# Reshaping a nanobody against an antibiotic biosynthesis monooxygenase

A methionine, flexible and greasy, lies at the heart of a largely helical site on an antibiotic biosynthesis monooxygenase from unclassified Syntrophaceae. Our binder is a 123-residue nanobody. Every structure and outcome here comes from computation, and none has been confirmed by experiment.

Target sequence, possibly one domain of the protein: MIRVMIERHCQPGKEKQLRDLLLELRSVGMRQHGYITGETLREAENPSVFMVISTWITLEAWKVWQTSRQRLVVEEMIDCLLTETREVRVFVEDSEA

Starting nanobody: QVKLEESGGGSVQAGGSLRLSCAASGHTSRLDLMGWFRQVPGKEREGVARILVGFDIIWYADSVRDRFTISQDNAKNTVYLQMNSLKLEDTAIYYCTLLIYNLDNDEPDITVWGQGTQVTVSS

Predicted structure:
Amino acid sequence: MIRVMIERHCQPGKEKQLRDLLLELRSVGMRQHGYITGETLREAENPSVFMVISTWITLEAWKVWQTSRQRLVVEEMIDCLLTETREVRVFVEDSEA
Amino acid sequence: QVKLEESGGGSVQAGGSLRLSCAASGHTSRLDLMGWFRQVPGKEREGVARILVGFDIIWYADSVRDRFTISQDNAKNTVYLQMNSLKLEDTAIYYCTLLIYNLDNDEPDITVWGQGTQVTVSS
């Protein structure tokens, strides 16, 4: 299993629009092969910072979703609400196998 | 089923203003991109302005930026194009469009076109 962490910095006053588009993005993403779960968090002391943490069966499943038309359409709309480029970090389980 | 009702347009002197309206009916979706394309006879249609309805995410062609303003009235399912400081080169047929994204499966997105509205700018 892998975890994907995406940090986004919202333009002031656009937090509702960003939240609504993130819900749409998850609605589409949760139907993809290999999706397990996801959550949306906001930084406690800087609530314009959003963190989405998703869990996928494999890195391959994430990469298929990452480059899908459906994701790219919604991500392009989301990017219009951001102050800077989103940050994407992908983590694998700490395994010695 | 999906219908676009266009209004506005007409003739105006250079430097003048016009307002176009487009109302959508027979459809409800979460991600609807509405706006205008324009066409000068004998040339390709070109995008003018578009808005993601309900999100106020807006795009303008460079040639109309700062002169045209697109806006929406959610209560009436209507978008407006305010065209100020009109130039001779803005003369065209203006088509309202609605792009309905299909994000649930591999079916294609749907684009609906209005009948077109003549805008004529004279010196």
């Amino acid at each position: 299993m892998i975890r994907v962490m995406i940090e986004r910095h919202c333009q002031p006053g656009k937090e509702k629009q960003l939240r609504d588009l993130l819900l749409e993005l998850r609605s589409v993403g949760m139907r993809q092969h290999g999706y397990i779960t996801g959550e949306t968090l906001r930084e406690a002391e800087n609530p314009s910072v959003f963190m989405v943490i998703s869990t996928w069966i494999t890195l391959e499943a994430w990469k298929v979703w990452q480059t899908s038309r459906q994701r790219l359409v919604v991500e392009e709309m989301i990017d219009c609400l951001l102050t800077e480029t989103r940050e994407v970090r992908v983590f694998v389980e700490d395994s010695e196998a | 089923q999906v219908k676009l009702e266009e209004s506005g347009g007409g003739s105006v002197q250079a430097g003048g203003s016009l307002r176009l309206s487009c109302a959508a009916s027979g459809h409800t979706s979460r991600l609807d991109l509405m706006g205008w394309f324009r066409q000068v006879p004998g040339k390709e249609r070109e995008g003018v302005a578009r808005i993601l309805v309900g999100f106020d995410i807006i795009w303008y062609a460079d040639s109309v930026r700062d002169r045209f303003t697109i806006s929406q009235d959610n209560a009436k399912n209507t978008v407006y194009l305010q065209m100020n400081s009109l130039k001779l080169e803005d003369t065209a047929i203006y088509y309202c469009t609605l792009l309905i994204y299909n994000l649930d499966n591999d079916e294609p997105d749907i684009t609906v076109w209005g009948q077109g509205t003549q805008v004529t700018v004279s010196s």

Numbering runs sequentially along each chain, without an antibody scheme. At the start, the binder's Leu31, Leu52, Ile57 and Tyr101 surround the target's Met77. Toward the edges, binder Arg30, Asp104 and Asp109 form salt bridges with target Glu24, Arg31 and Arg69, respectively. All substitutions are in the binder, and each candidate is built on, and compared with, the current lead.

## L33Y and L103F

With L33Y in CDR1 and L103F in CDR3, the candidate is expected to be a stronger binder. Leu33 had no consistent contact, whereas Tyr33 reaches the target's Met77. Phe103 keeps leucine's contacts with target Val28, Gln70 and Val73 and adds Val74. Both rings plausibly cover more nonpolar surface, though neither can take sole credit. Both are carried forward.

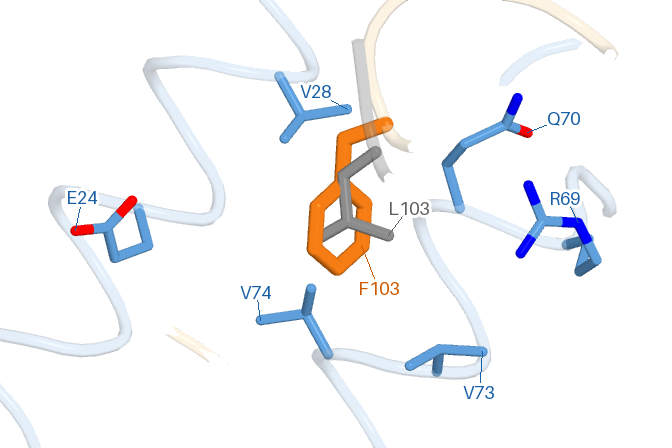
L103F near target Glu24, Val28, Arg69, Gln70, Val73 and Val74, with the old side chain gray, the new one orange and target residues blue. Only one of the repeated predictions is pictured each time, with dashes for its possible hydrogen bonds; the text counts only contacts that most of the models share.

## D56N

D56N in CDR2 is strongly disfavored by the calculation. Asp56 forms a salt bridge with the target's Lys14, and the asparagine variant cannot be placed reliably on the target. The amide is similar in size but neutral, suggesting that the charge matters. Asp56 stays.

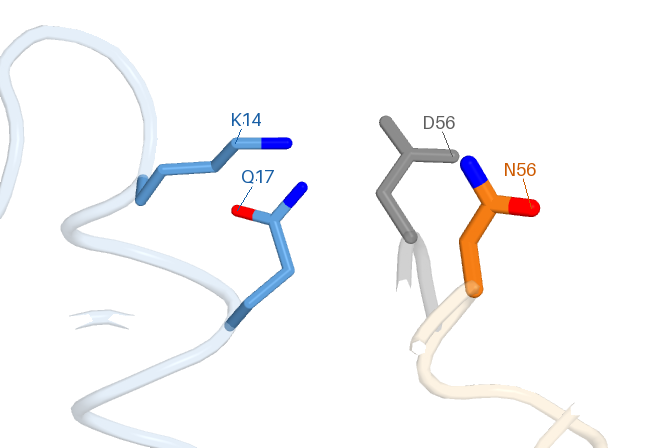
D56N beside target Lys14 and Gln17.

## L52I

L52I, also in CDR2, is expected to give a much weaker binder. Leu52 rests against the target's Met77; with isoleucine, no dependable binding arrangement emerges. Moving the branch closer to the backbone may spoil the fit despite equal size. Leu52 is retained.

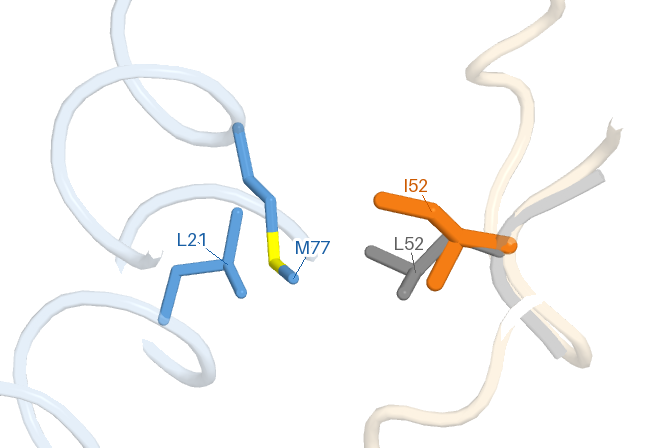
L52I beside target Leu21 and Met77.

## G54N

The calculation disfavors G54N in CDR2. Neither residue consistently touches the target, but the neighbors shift. Binder Phe55 loses target Gln17, Asp56 loses its bridge to Lys14, and Ile57 trades Met77 for Leu21. Glycine may allow a loop shape that asparagine disturbs, and it stays.

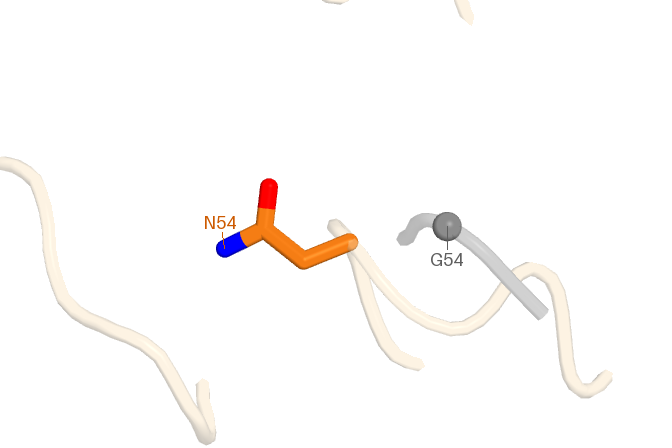
G54N, with no target residue close enough to be drawn.

## L99I

L99I in CDR3 yields what is expected to be a stronger binder. Neither side chain has a lasting target contact, so the contacts do not explain the gain. Ile99 joins the current lead.

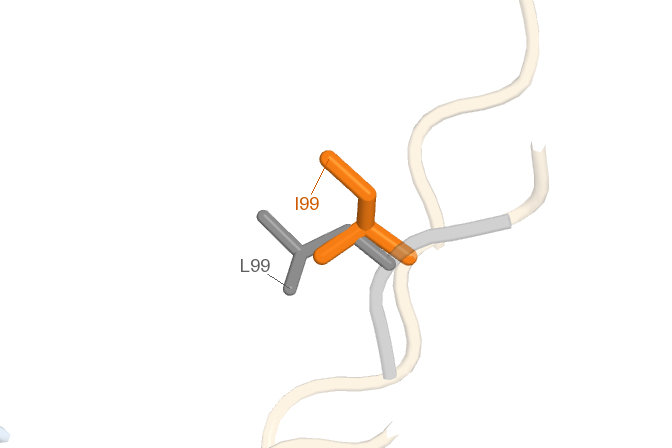
L99I, with no target residue near enough to appear.

## F103V

F103V is heavily disfavored by the calculation. Valine keeps the target's Val28 and makes a backbone hydrogen bond to Gln70, but gives up the ring's packing with Gln70, Val73 and Val74. Binder Leu31 also loses target Glu24. Valine seems too short to span this patch, so Phe103 remains.

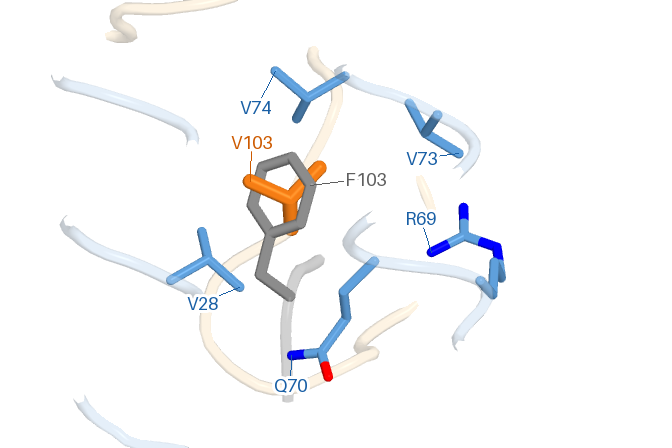
F103V near target Val28, Arg69, Gln70, Val73 and Val74.

## D56N with Ile99 in place

Tried on the current lead, D56N is expected to be a far weaker binder. Here Asp56 has both its salt bridge to target Lys14 and a backbone hydrogen bond to Gln17, while Asn56 holds neither. Binder Phe55 also loses Gln17, and Ile57 loses Met77. The charge pair may anchor this whole stretch of CDR2, and Asp56 is kept.

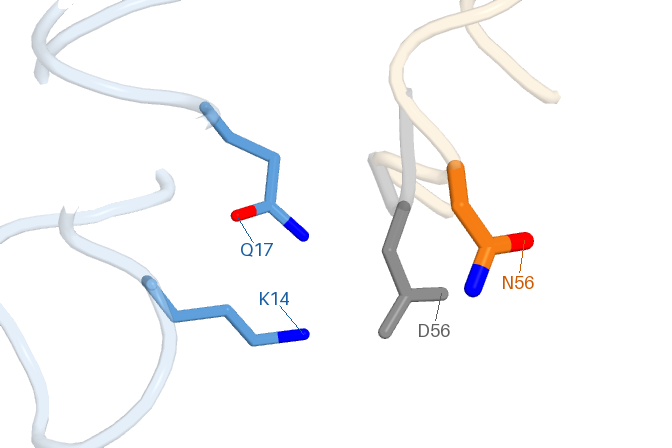
D56N with target Lys14 and Gln17.

## L31R and Y33T

Combining L31R and Y33T in CDR1 is strongly disfavored by the calculation. Leu31 lies against target Glu24 and Met77, and Tyr33 also meets Met77, but the variant's placement is uncertain. Arginine brings charge to a partly greasy surface and threonine has less reach, so either could be responsible. Neither is adopted.

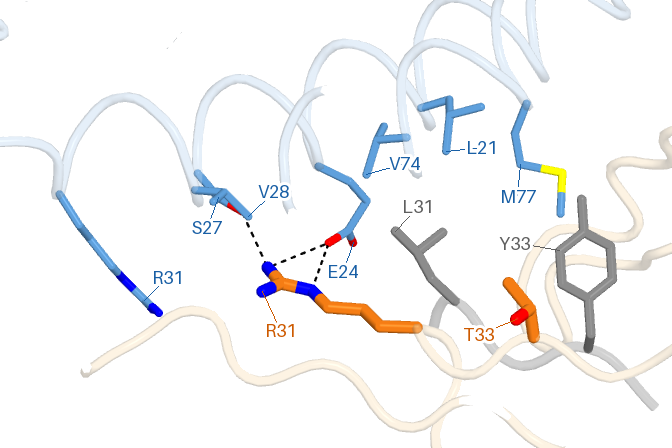
L31R and Y33T near target Leu21, Glu24, Ser27, Val28, Arg31, Val74 and Met77.

## Y33I and F103L

Together, Y33I and F103L are expected to make a weaker binder. Ile33 still touches the target's Met77, but Leu103 holds only Val28 and Gln70, losing Val73 and Val74. Binder Arg30 also comes near the like-charged target Arg31. Lost coverage and repulsion may both contribute, and the current lead stands.

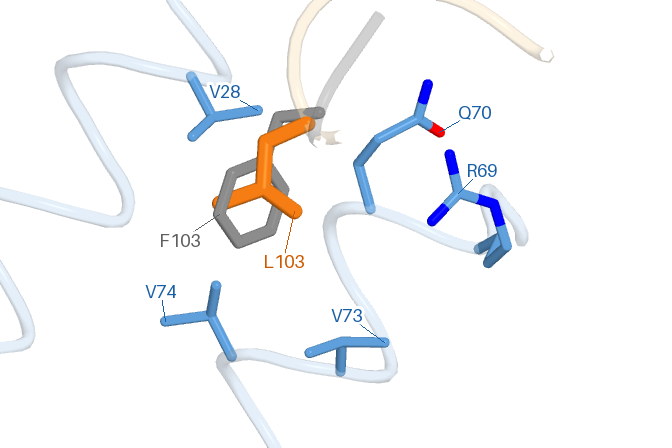
F103L near target Val28, Arg69, Gln70, Val73 and Val74.

## F55E and D109W

The calculation strongly disfavors F55E in CDR2 paired with D109W in CDR3. Phe55 covers target Gln17, Asp20 and Leu21, while Asp109 pairs with target Arg69. The variant has no trustworthy pose. Glutamate could repel Asp20, and tryptophan cannot form a salt bridge, but their effects cannot be separated. Both are dropped.

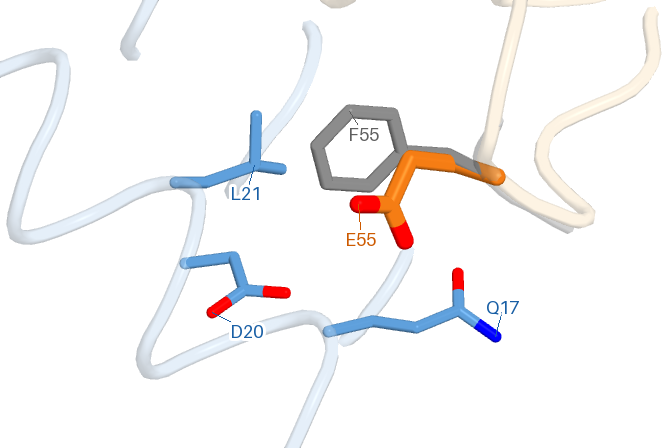
F55E, with the variant laid onto the earlier design's pose, near target Gln17, Asp20 and Leu21.

## D32S

D32S in CDR1 is favored by the calculation. It replaces a negative charge with a small hydroxyl side chain, but neither residue consistently meets the target, leaving the gain unexplained by contacts. Ser32 enters the current lead.

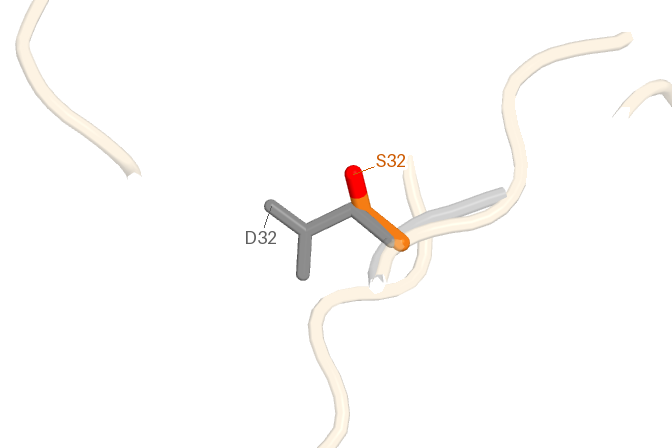
D32S, with no target residue within drawing range.

## Y33I and F103L with Ser32 in place

In this background, Y33I plus F103L is expected to be a much weaker binder. Ile33 now loses the target's Met77, while Leu103 keeps Val28, Gln70 and Val73 but misses Val74. Binder Leu31 also loses a contact with target Leu21. The smaller side chains appear to cover the site less fully, so both rings stay.

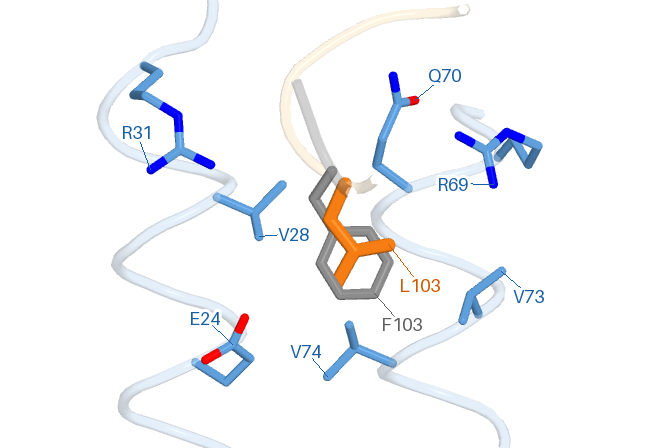
F103L near target Glu24, Val28, Arg31, Arg69, Gln70, Val73 and Val74.

## L31Y

L31Y is sharply disfavored by the calculation. Leu31 touches target Leu21, Glu24 and Met77, whereas tyrosine keeps Leu21 and Glu24 but loses the methionine. A long, flat ring may not fit where the compact leucine does. Leu31 is retained.

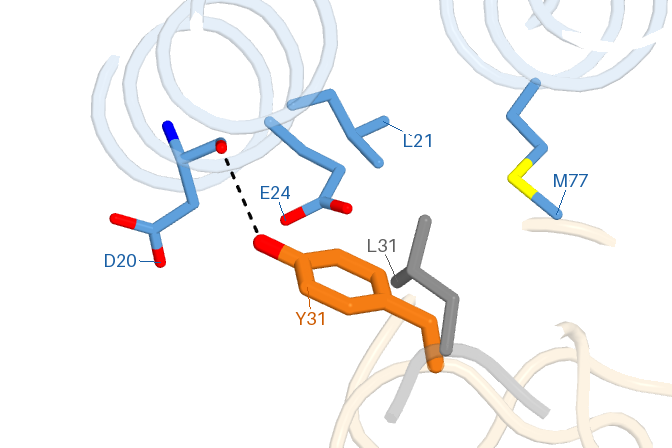
L31Y beside target Asp20, Leu21, Glu24 and Met77.

## I57M and D104Q

A far weaker binder is expected from I57M in CDR2 with D104Q in CDR3. Ile57 nestles against target Met77, Cys80 and Leu81, while Asp104 now only grazes target Arg31. The variant cannot be positioned with confidence. Losing isoleucine's branched shape is a plausible cause, though the lost charge may also count. Neither is kept.

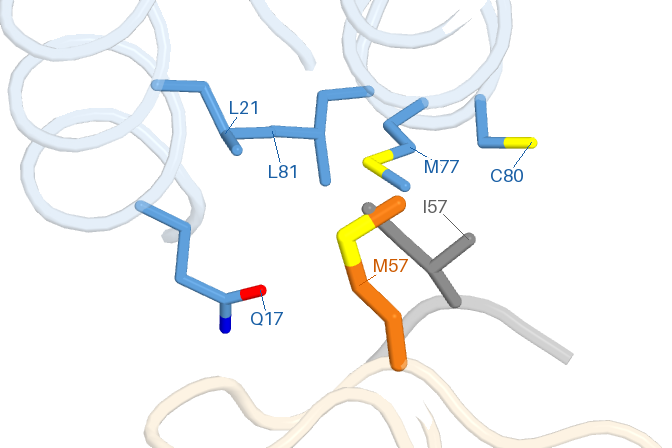
I57M near target Gln17, Leu21, Met77, Cys80 and Leu81.

## Y101V

The calculation disfavors Y101V in CDR3 by a wide margin. Tyr101 lies across target Val73 and Met77, which valine only brushes. Binder Phe103 also shifts, gaining target Glu24 and losing Val73. The tyrosine probably both covers the helix and supports its neighbor, and it stays.

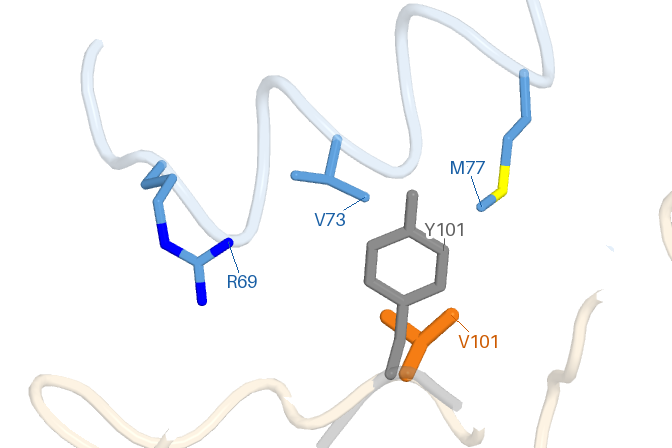
Y101V beside target Arg69, Val73 and Met77.

## F55L

F55L is expected to be a much weaker binder. The ring's contacts with target Gln17, Asp20 and Leu21 give way to an uncertain pose. Since leucine is also nonpolar, the ring's breadth or flatness seems to matter. Phe55 remains.

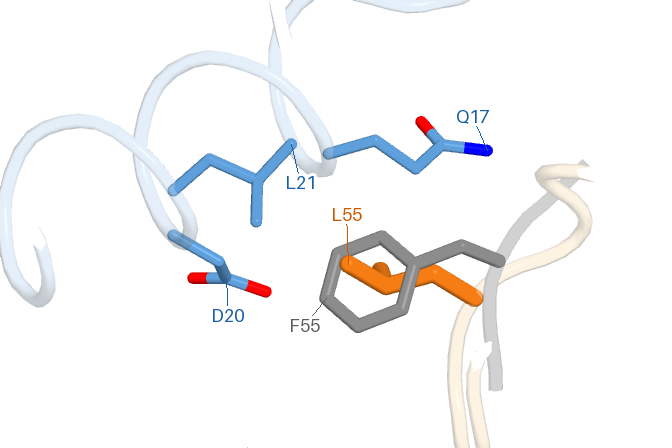
F55L beside target Gln17, Asp20 and Leu21.

## The resulting design

The best design overall carries D32S, L33Y, L99I and L103F. It is expected to be a far stronger binder than the start, with a moderately confident predicted interface.

Final nanobody: QVKLEESGGGSVQAGGSLRLSCAASGHTSRLSYMGWFRQVPGKEREGVARILVGFDIIWYADSVRDRFTISQDNAKNTVYLQMNSLKLEDTAIYYCTLIIYNFDNDEPDITVWGQGTQVTVSS

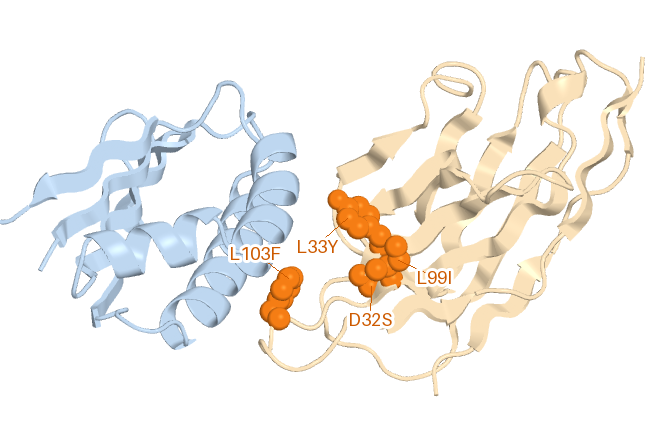
The whole final complex, with the target pale blue, the binder pale orange and side chains that differ from the start as orange spheres.

## What this target wants

The predictions favor a nonpolar collar around the target's Met77, built from binder Leu31, Tyr33, Leu52, Ile57 and Tyr101. Shape appears important, with leucine preferred to tyrosine at 31 and to isoleucine at 52. They also favor rings at binder positions 55, 101 and 103: Phe55 over target Gln17, Asp20 and Leu21, Tyr101 over Val73 and Met77, and Phe103 over Val28, Gln70, Val73 and Val74.

At the rim, the calculation prefers a negative charge at binder position 56, facing target Lys14. Binder Asp109 pairs with target Arg69, and Asn102 and Asn105 hydrogen-bond to Arg69 and Gln70, respectively, though none is tested alone. Ser32 and Ile99 are favored without evident contacts. The changes to avoid, according to the predictions, are shrinking the rings, neutralizing Asp56, reshaping the leucines around Met77 and giving Gly54 an asparagine side chain.